# Reshaping a minibinder for a Xenorhabdus antirestriction protein

The surface we set out to understand belonged to an antirestriction protein from Xenorhabdus. It was mostly helical, with strands and loops alongside, and rich in leucine, phenylalanine and valine, with polar and charged residues scattered among them.

The target sequence, possibly a single domain: MPNNEHIMLDSLALSAVFPDKTPLERLFLGFLLANTASTLCGDYQPEQWVSRQISESLTYLVPTRAETYSVYLPDTQLTVTLSADAFGLAVT

The starting binder, 64 residues with three helices: QSFSEKFKKLLDEGKKKIEEEELIARMEKIYKIMKKEGYSELELEVFLLAAKHQLELYKKLKNN

Structure prediction before any mutation:
């Protein structure tokens, strides 16, 4: 098995967020999102994400492992705690 | 070829039709929604950090 859980957000969730993209384009976009989440949240571990729709033209991903996620802002030296929903919006 | 090299080749193929302007447009839509929904300035700063990282990573992968 390749490292799908490490680098891949859920394929069903990605298809909901990027319905007009090919599987390879979704792989690339999923890699961007997963890498961003890992960089922002030092405790991030690969996990299942679900899709949530805001409008007819916008769907985003919400991580399911925790209720909140903490992000360090180096410019201000502050740690911000976000809900899973807010974190998912920010990463997407 | 190693698995890492094959995976990078797949990423290169997937990125060919993804434009930077498309990423920015999505980021603008989300930012407007976050402001409309009353997210705090700190939460918006997290969004901006995420957007910056995603664009920097996109450019690194696109140029290499």
């Amino acid at each position: 098995m390749p490292n799908n859980e490490h680098i891949m957000l859920d394929s069903l969730a990605l298809s909901a967020v990027f319905p007009d993209k090919t599987p390879l384009e979704r792989l690339f976009l999923g890699f961007l999102l997963a890498n961003t989440a890992s960089t922002l949240c030092g405790d991030y571990q690969p996990e299942q994400w679900v899709s949530r729709q805001i409008s007819e033209s916008l769907t985003y991903l919400v991580p399911t492992r925790a209720e909140t996620y903490s992000v360090y802002l180096p410019d201000t030296q502050l740690t911000v705690t976000l809900s899973a929903d807010a974190f998912g919006l920010a990463v997407t | 070829q190693s698995f890492s090299e094959k995976f990078k080749k797949l990423l290169d193929e997937g990125k060919k039709k993804i434009e930077e302007e498309e990423l920015i447009a999505r980021m603008e839509k989300i930012y407007k929604i976050m402001k409309k929904e009353g997210y705090s300035e700190l939460e918006l700063e997290v969004f901006l950090l995420a957007a910056k990282h995603q664009l920097e990573l996109y450019k690194k992968l696109k140029n290499n």

All structures here were modelled, so every effect on binding was a prediction rather than a measurement. In each round, a script made substitutions in the running best, initially the starting binder. I'll flag the target's residues as we go; all others are the binder's.

## Round 1

We began with G14->Y and A50->M. G14, in helix 1, grazed target L24, E25 and F28, while A50, in helix 3, rested on target L40.

The predicted consequence was greatly weakened binding, and both were dropped. The variant could not be placed reliably on the target. Either larger side chain may have crowded the interface.

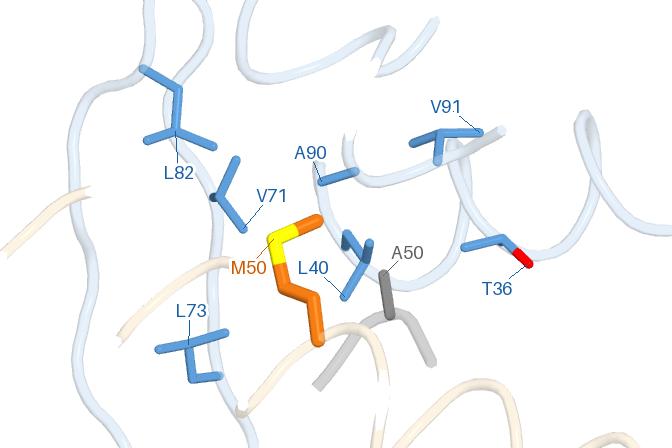
A50->M, with the old side chain gray, the new one orange, and target residues including T36, L40 and V91 blue. Only one of the repeated predictions is pictured each time, with dashes for its possible hydrogen bonds; some don't hold up in repeat predictions, and the text doesn't count them.

## Round 2

Next came E22->N and I30->W, both in helix 2. E22 had formed a salt bridge with target K21, and I30 had leaned on target L58 and L89.

The model indicated impaired binding, so the starting design stayed. W30 reached additional target residues, I54, T59 and Y60, but N22 had no lasting partner. Losing the charge pair plausibly outweighed the extra packing, though the tryptophan could also have been responsible.

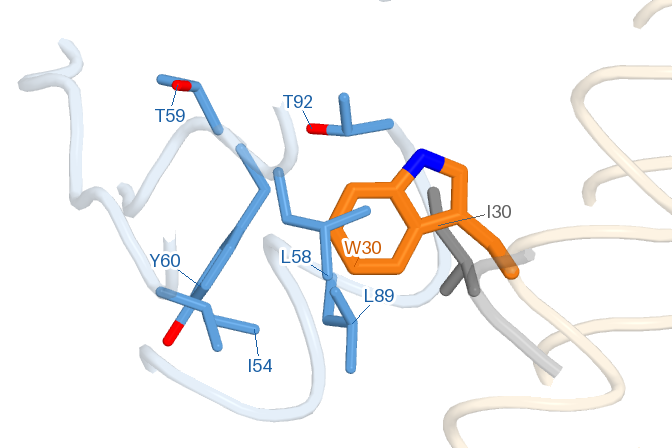
I30->W among target I54, L58, Y60 and L89.

## Round 3

This round paired F3->K with E45->D. F3, in helix 1, had no persistent contact, and E45, in helix 3, only brushed target L73.

Set against the running best, the variant was about indistinguishable in predicted binding and was not kept. K3 found no partner and D45 still skimmed target L73, suggesting that both positions were peripheral.

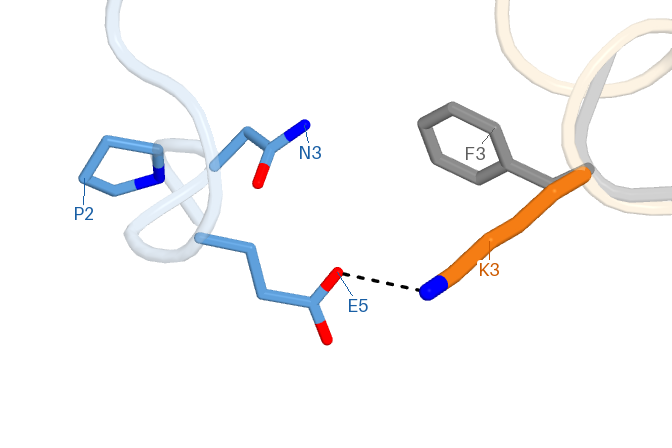
F3->K with target P2, N3 and E5.

## Round 4

Here the substitutions were F3->M, K17->G and L42->A. In helix 1, F3 was unengaged and K17 grazed target E25; in helix 3, L42 lay against target V80.

With these applied, binding was expected to strengthen, and the variant became the running best. M3 brushed target H6, G17 skimmed target K21 and E25, and A42 still met target V80. Binder F7 shifted from target I7 to M8, and Q54 gained target T36. Smaller side chains may have let the helices settle differently, but no single substitution could take the credit.

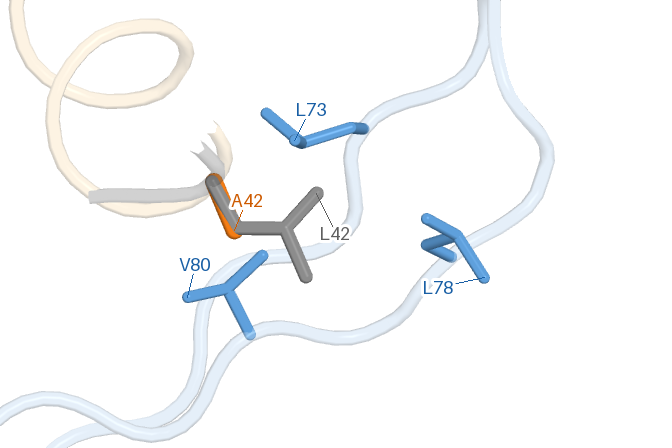
L42->A beside target L73, L78 and V80.

## Round 5

Helix 3 received A50->G and L57->E. A50 now only grazed target T36, L40, A90 and V91, whereas L57 lay across target F31, L32 and N35.

The resulting binder was predicted to be about as tight as the running best, which stayed. G50 remained marginal, and E57 kept the leucine's partners, presumably through its methylene groups. Binder H53 lost its hydrogen bond to target N35, perhaps offset by new packing from I30 and Q54.

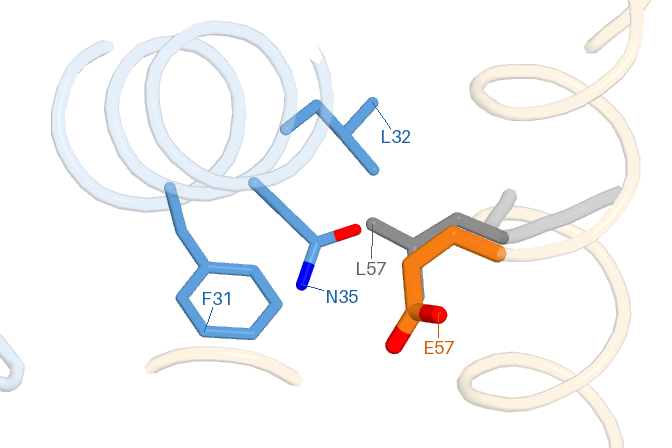
L57->E beside target F31, L32 and N35.

## Round 6

Then came R26->L, I33->L and A50->L. In helix 2, R26 rested on target F18 and hydrogen-bonded to the target backbone at T59 and T92, while I33 met target I54. A50 made only glancing contacts.

With these in place, the modelled binder looked far worse and was discarded. No dependable complex emerged. Leucine could not supply arginine's side-chain hydrogen bonds, and a second failure involving a larger residue at position 50 suggested little room there.

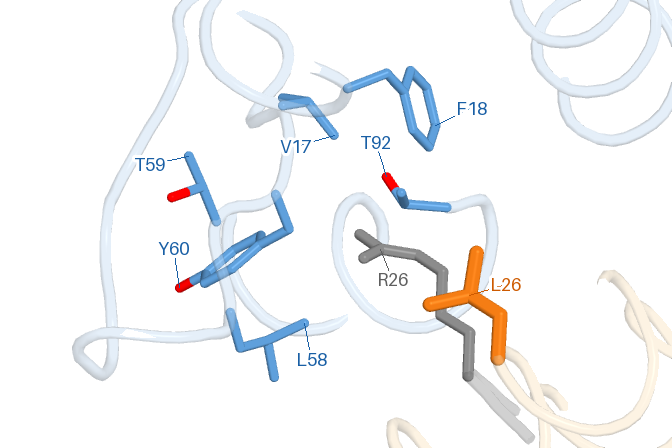
R26->L with target F18, T59 and T92.

## Round 7

This variant combined K29->A, I33->F and Q54->M. K29, in helix 2, hydrogen-bonded to target S57, and I33 touched target I54. Q54, in helix 3, met target T36 and bonded to the backbone of target V91.

The computed consequence was roughly preserved binding, and nothing was carried forward. Those hydrogen bonds disappeared, but F33 added target L89, and M54 nestled against target L32, L33 and T36. Hydrophobic packing may have compensated for the polar losses.

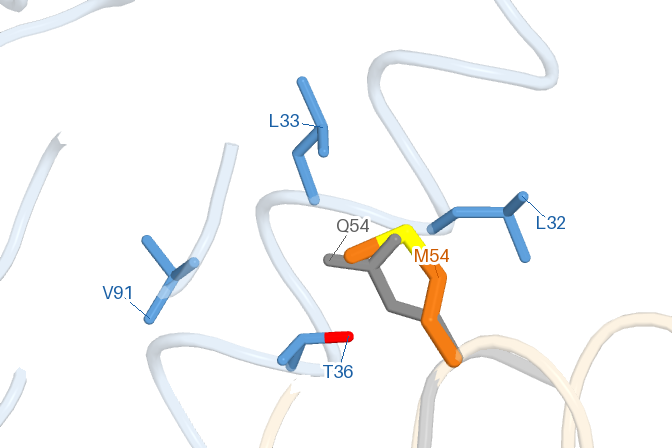
Q54->M among target L32, L33, T36 and V91.

## Round 8

The next pair was L11->I and R26->M. L11, in helix 1, sat against target L27 and F31, and R26 joined target F18 and the target backbone.

The model returned impaired binding, leaving the running best in place. I11 added target F28, while M26 kept target F18 but lost the backbone bonds. Binder K29 and I33 also let go of target S57 and I54, so arginine's polar tip had probably helped position helix 2.

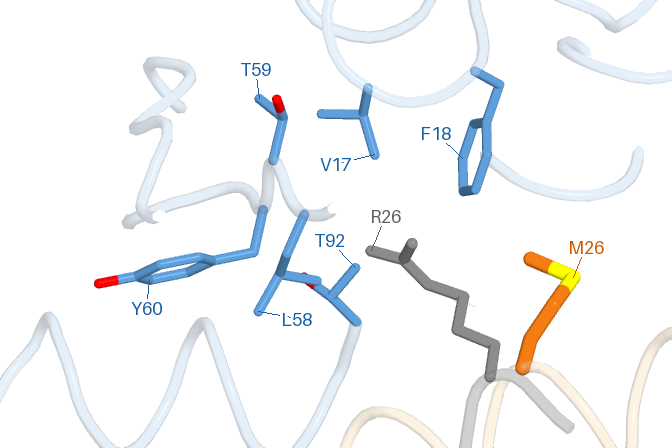
R26->M with target F18, T59 and T92.

## Round 9

Now we had I18->W and A42->G. From the loop after helix 1, I18 contacted target K21, E25, F28 and L29; A42 rested on target V80.

Compared with the running best, predicted binding was about equal, and neither was adopted. W18 retained the isoleucine's partners, added target F18 and bonded to the backbone of target E25. G42 scarcely reached target V80, so gains and losses may have cancelled.

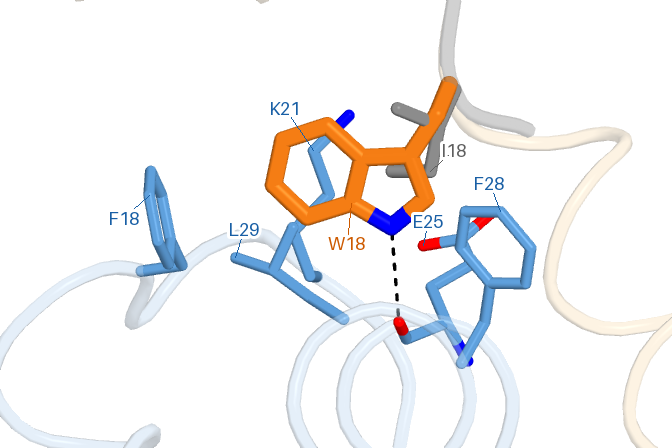
I18->W among target F18, K21, E25, F28 and L29.

## Round 10

E43->K, V46->L and H53->I all fell in helix 3. E43 touched target L82, and V46 sat among target V71, V80 and L82. H53 hydrogen-bonded to target N35 and lay against target T36 and T39.

Once these were applied, binding was expected to weaken sharply, and they were rejected. With no credible bound arrangement, the cause stayed open: the charge reversal, crowding against the target's strands and the loss of histidine's polar ring were all candidates.

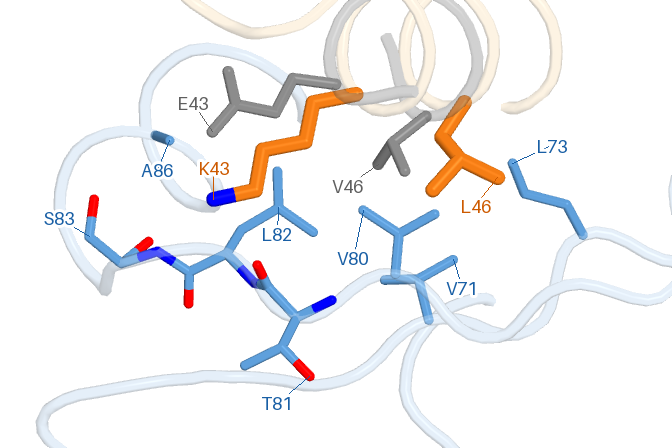
V46->L and E43->K, laid onto the earlier design's pose, near target V71, V80 and L82.

## Round 11

This round brought L10->K and F47->H. L10, in helix 1, covered target L24 and L27, and F47, in helix 3, pressed on target A90.

The result was a predicted tighter binder, which became the running best. K10 kept both leucines, probably through its long hydrocarbon stem. H47 stayed against target A90 and added a hydrogen bond to its backbone. A ring that could also satisfy a backbone polar group was an attractive explanation, although it was not tested alone.

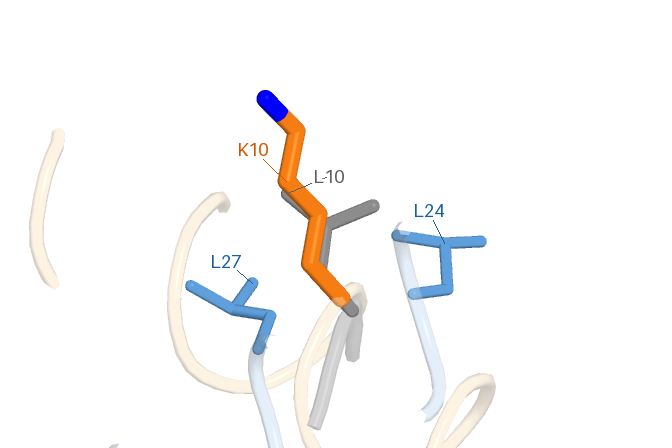
L10->K beside target L24 and L27.

## Round 12

Next were I18->T and L49->V. I18 still occupied the patch around target F28 and L29, and L49, in helix 3, touched target L40.

With this pair in place, the model suggested worse binding, and it was set aside. V49 kept target L40 and added L73, but T18 held nothing consistently. Binder F7 and K10 lost contacts too, so the small polar residue may have loosened the loop and helix 1 together.

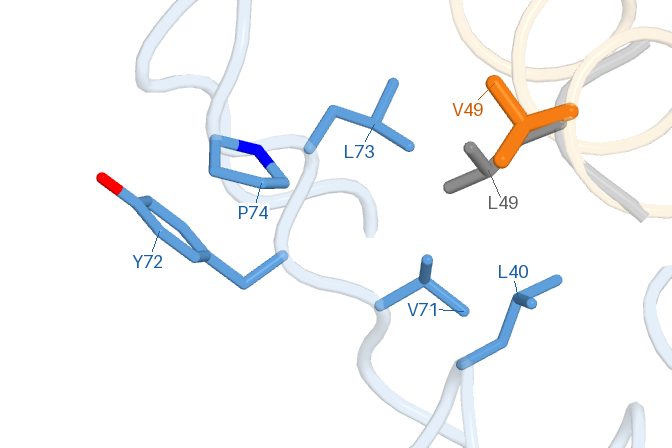
L49->V with target L40, V71 and L73.

## Round 13

Here we had E19->T and I30->T. E19, in the loop, had no regular partner, while I30 lay on target L58 and L89.

The predicted consequence was strengthened binding, and both entered the running best. T19 remained unengaged and T30 kept only target L89, which did not explain the gain. Elsewhere, binder I33 and E37 gained target I54, and Y39 hydrogen-bonded to target D85, perhaps because helix 2 had shifted.

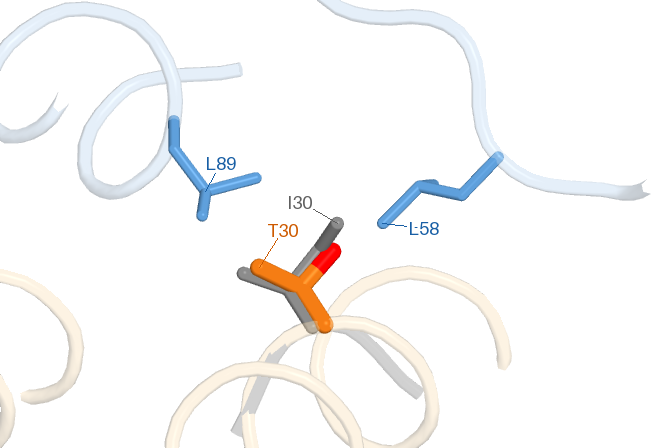
I30->T beside target L58 and L89.

## Round 14

I18->M came with K29->I. I18 touched target K21, E25, F28 and L29, and K29 lay against target S57, bonding to its backbone.

The model reported impaired binding, so neither was retained. M18 lost target E25, I29 made no sustained contact, and binder E37 left target I54. Poorer loop packing or the missing hydrogen bond could have contributed, although round 7 had tolerated losing K29 in different company.

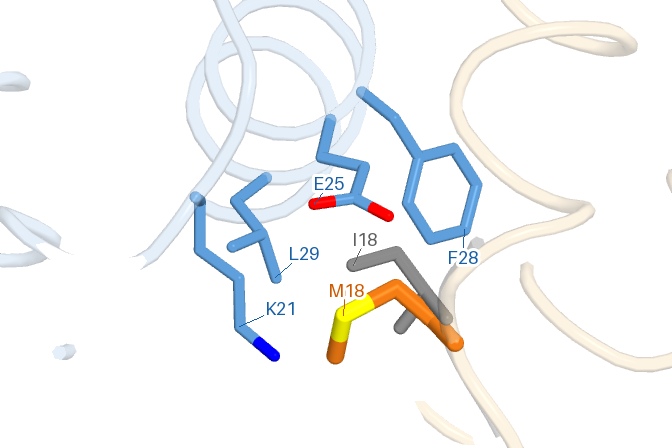
I18->M among target K21, E25, F28 and L29.

## Round 15

L11->I and R26->M returned, now with L57->F. L11 contacted target L27 and F31, R26 held target F18 and the backbone of target T59 and T92, and L57 covered target F31, L32 and N35.

Against the running best, predicted binding was inferior, and the variant was dropped. I11 added target F28, M26 added target L29, and F57 kept the leucine's partners. As in round 8, extra packing apparently failed to replace arginine's hydrogen bonds, though R26->M was never separated from L11->I.

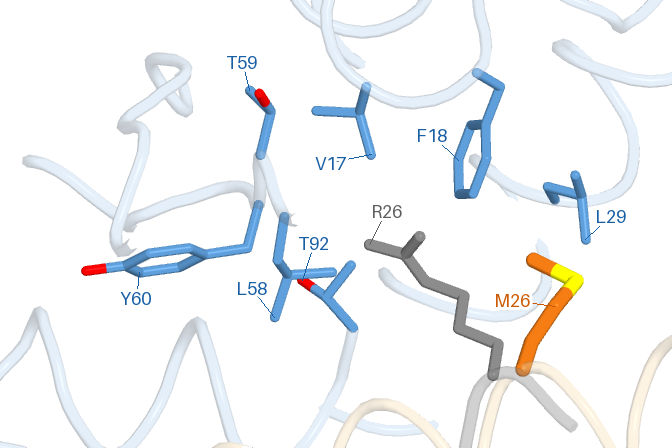
R26->M with target F18, L29, T59 and T92.

## Round 16

This round joined F7->K to T30->Y. F7, in helix 1, nestled among target M8, L27 and F31, and T30 touched target L89.

With both applied, binding was expected to persist about unchanged, and the running best stood. K7 merely grazed target N3. Y30 spread over target L58, L89 and T92 and bonded to the backbone of target T59, which binder R26 released. The tyrosine's gains may have masked the loss of the phenylalanine.

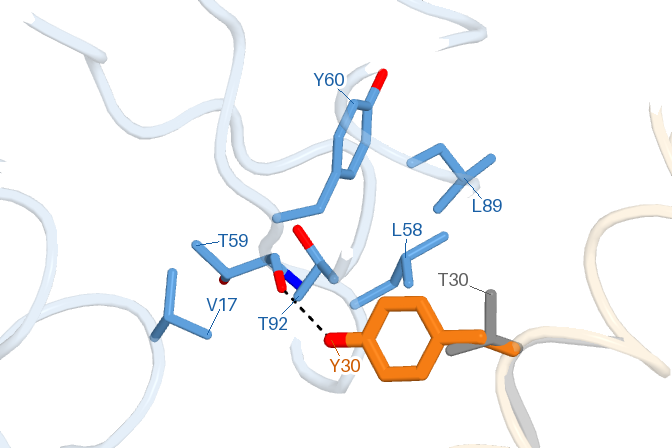
T30->Y among target L58, T59, L89 and T92.

## Round 17

K10->S and Q54->N both shortened side chains. K10 lay over target L24 and L27, while Q54 met target T36 and bonded to the backbone of target V91.

This binder was computed to be about as tight as the running best and was not adopted. S10 only skimmed the leucines, while N54 touched target L32 and hydrogen-bonded to target T36. One polar partner seemed able to replace another.

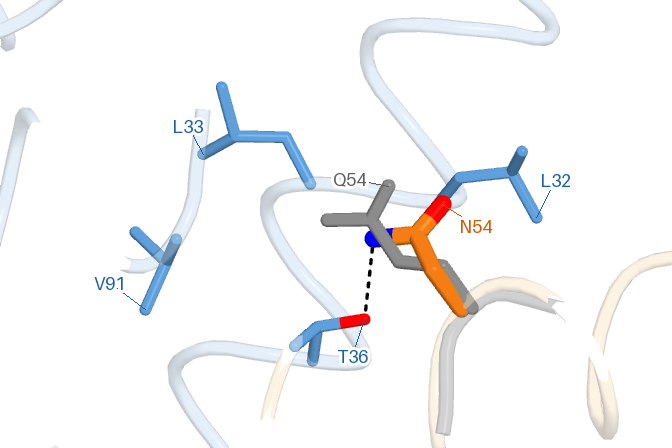
Q54->N among target L32, L33, T36 and V91.

## Round 18

Then came K15->A and A51->S. K15, in helix 1, leaned on target F28, and A51, in helix 3, had no stable contact.

With these in place, the model suggested better binding, and the variant became the running best. A15 still met target F28, S51 stayed unengaged, and binder L23 lost target L32. The contacts did not explain this improvement.

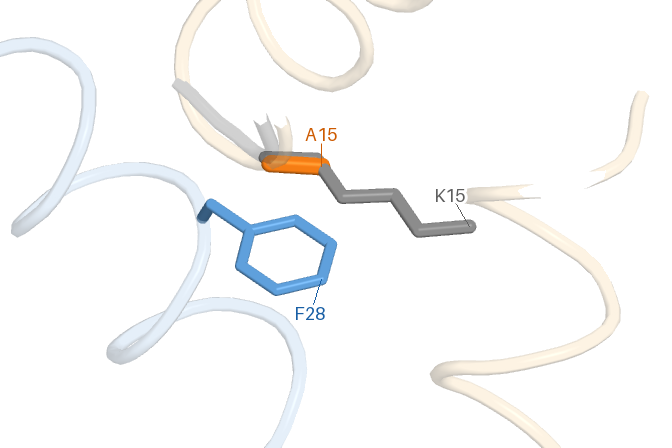
K15->A beside target F28.

## The resulting design and its lessons

The round 18 design was the overall best: QSMSEKFKKKLDEGAKGITEEELIARMEKTYKIMKKEGYSEAELEVHLLASKHQLELYKKLKNN

It carried F3->M, L10->K, K15->A, K17->G, E19->T, I30->T, L42->A, F47->H and A51->S. Its interface was modelled with confidence, and its predicted binding was far better than the starting binder's.

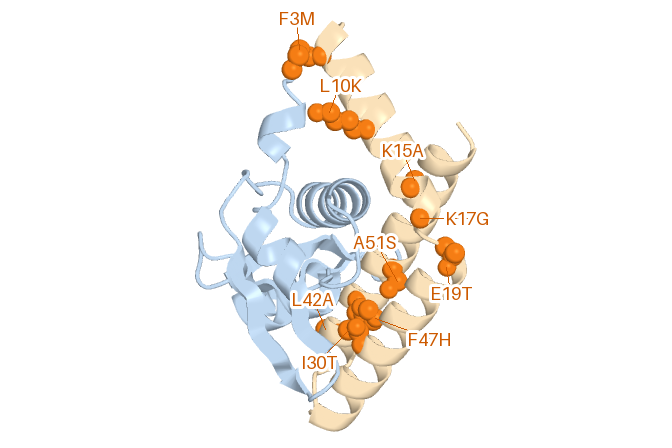
The whole final complex, with the target pale blue, the binder pale orange, and side chains that differ from the start as orange spheres.

So what did this target want? The predictions favored broad hydrophobic coverage. Binder F7, L11, L57, Y58 and L61 covered the helical face around target L27, F28 and F31, while V46 met the target's strands, and M34 and Y39 lay on target L89. Position 18 seemed to need a substantial nonpolar side chain: isoleucine served and tryptophan was tolerated, whereas variants with threonine or methionine fell behind.

They also favored hydrogen-bonding side chains facing the target's backbone, notably R26, along with K29 and H47, and the retention of E22 opposite target K21. Positions 30, 54 and 57 accepted varied chemistry, and alanine sufficed at 15 and 42.

Because the substitutions came in groups, the warnings remained inferences. The predictions argued against enlarging G14 or A50, making position 26 purely hydrophobic, and altering E43, V46 and H53 together. They favored keeping close approaches small, nonpolar patches covered and the target's backbone paired with polar partners.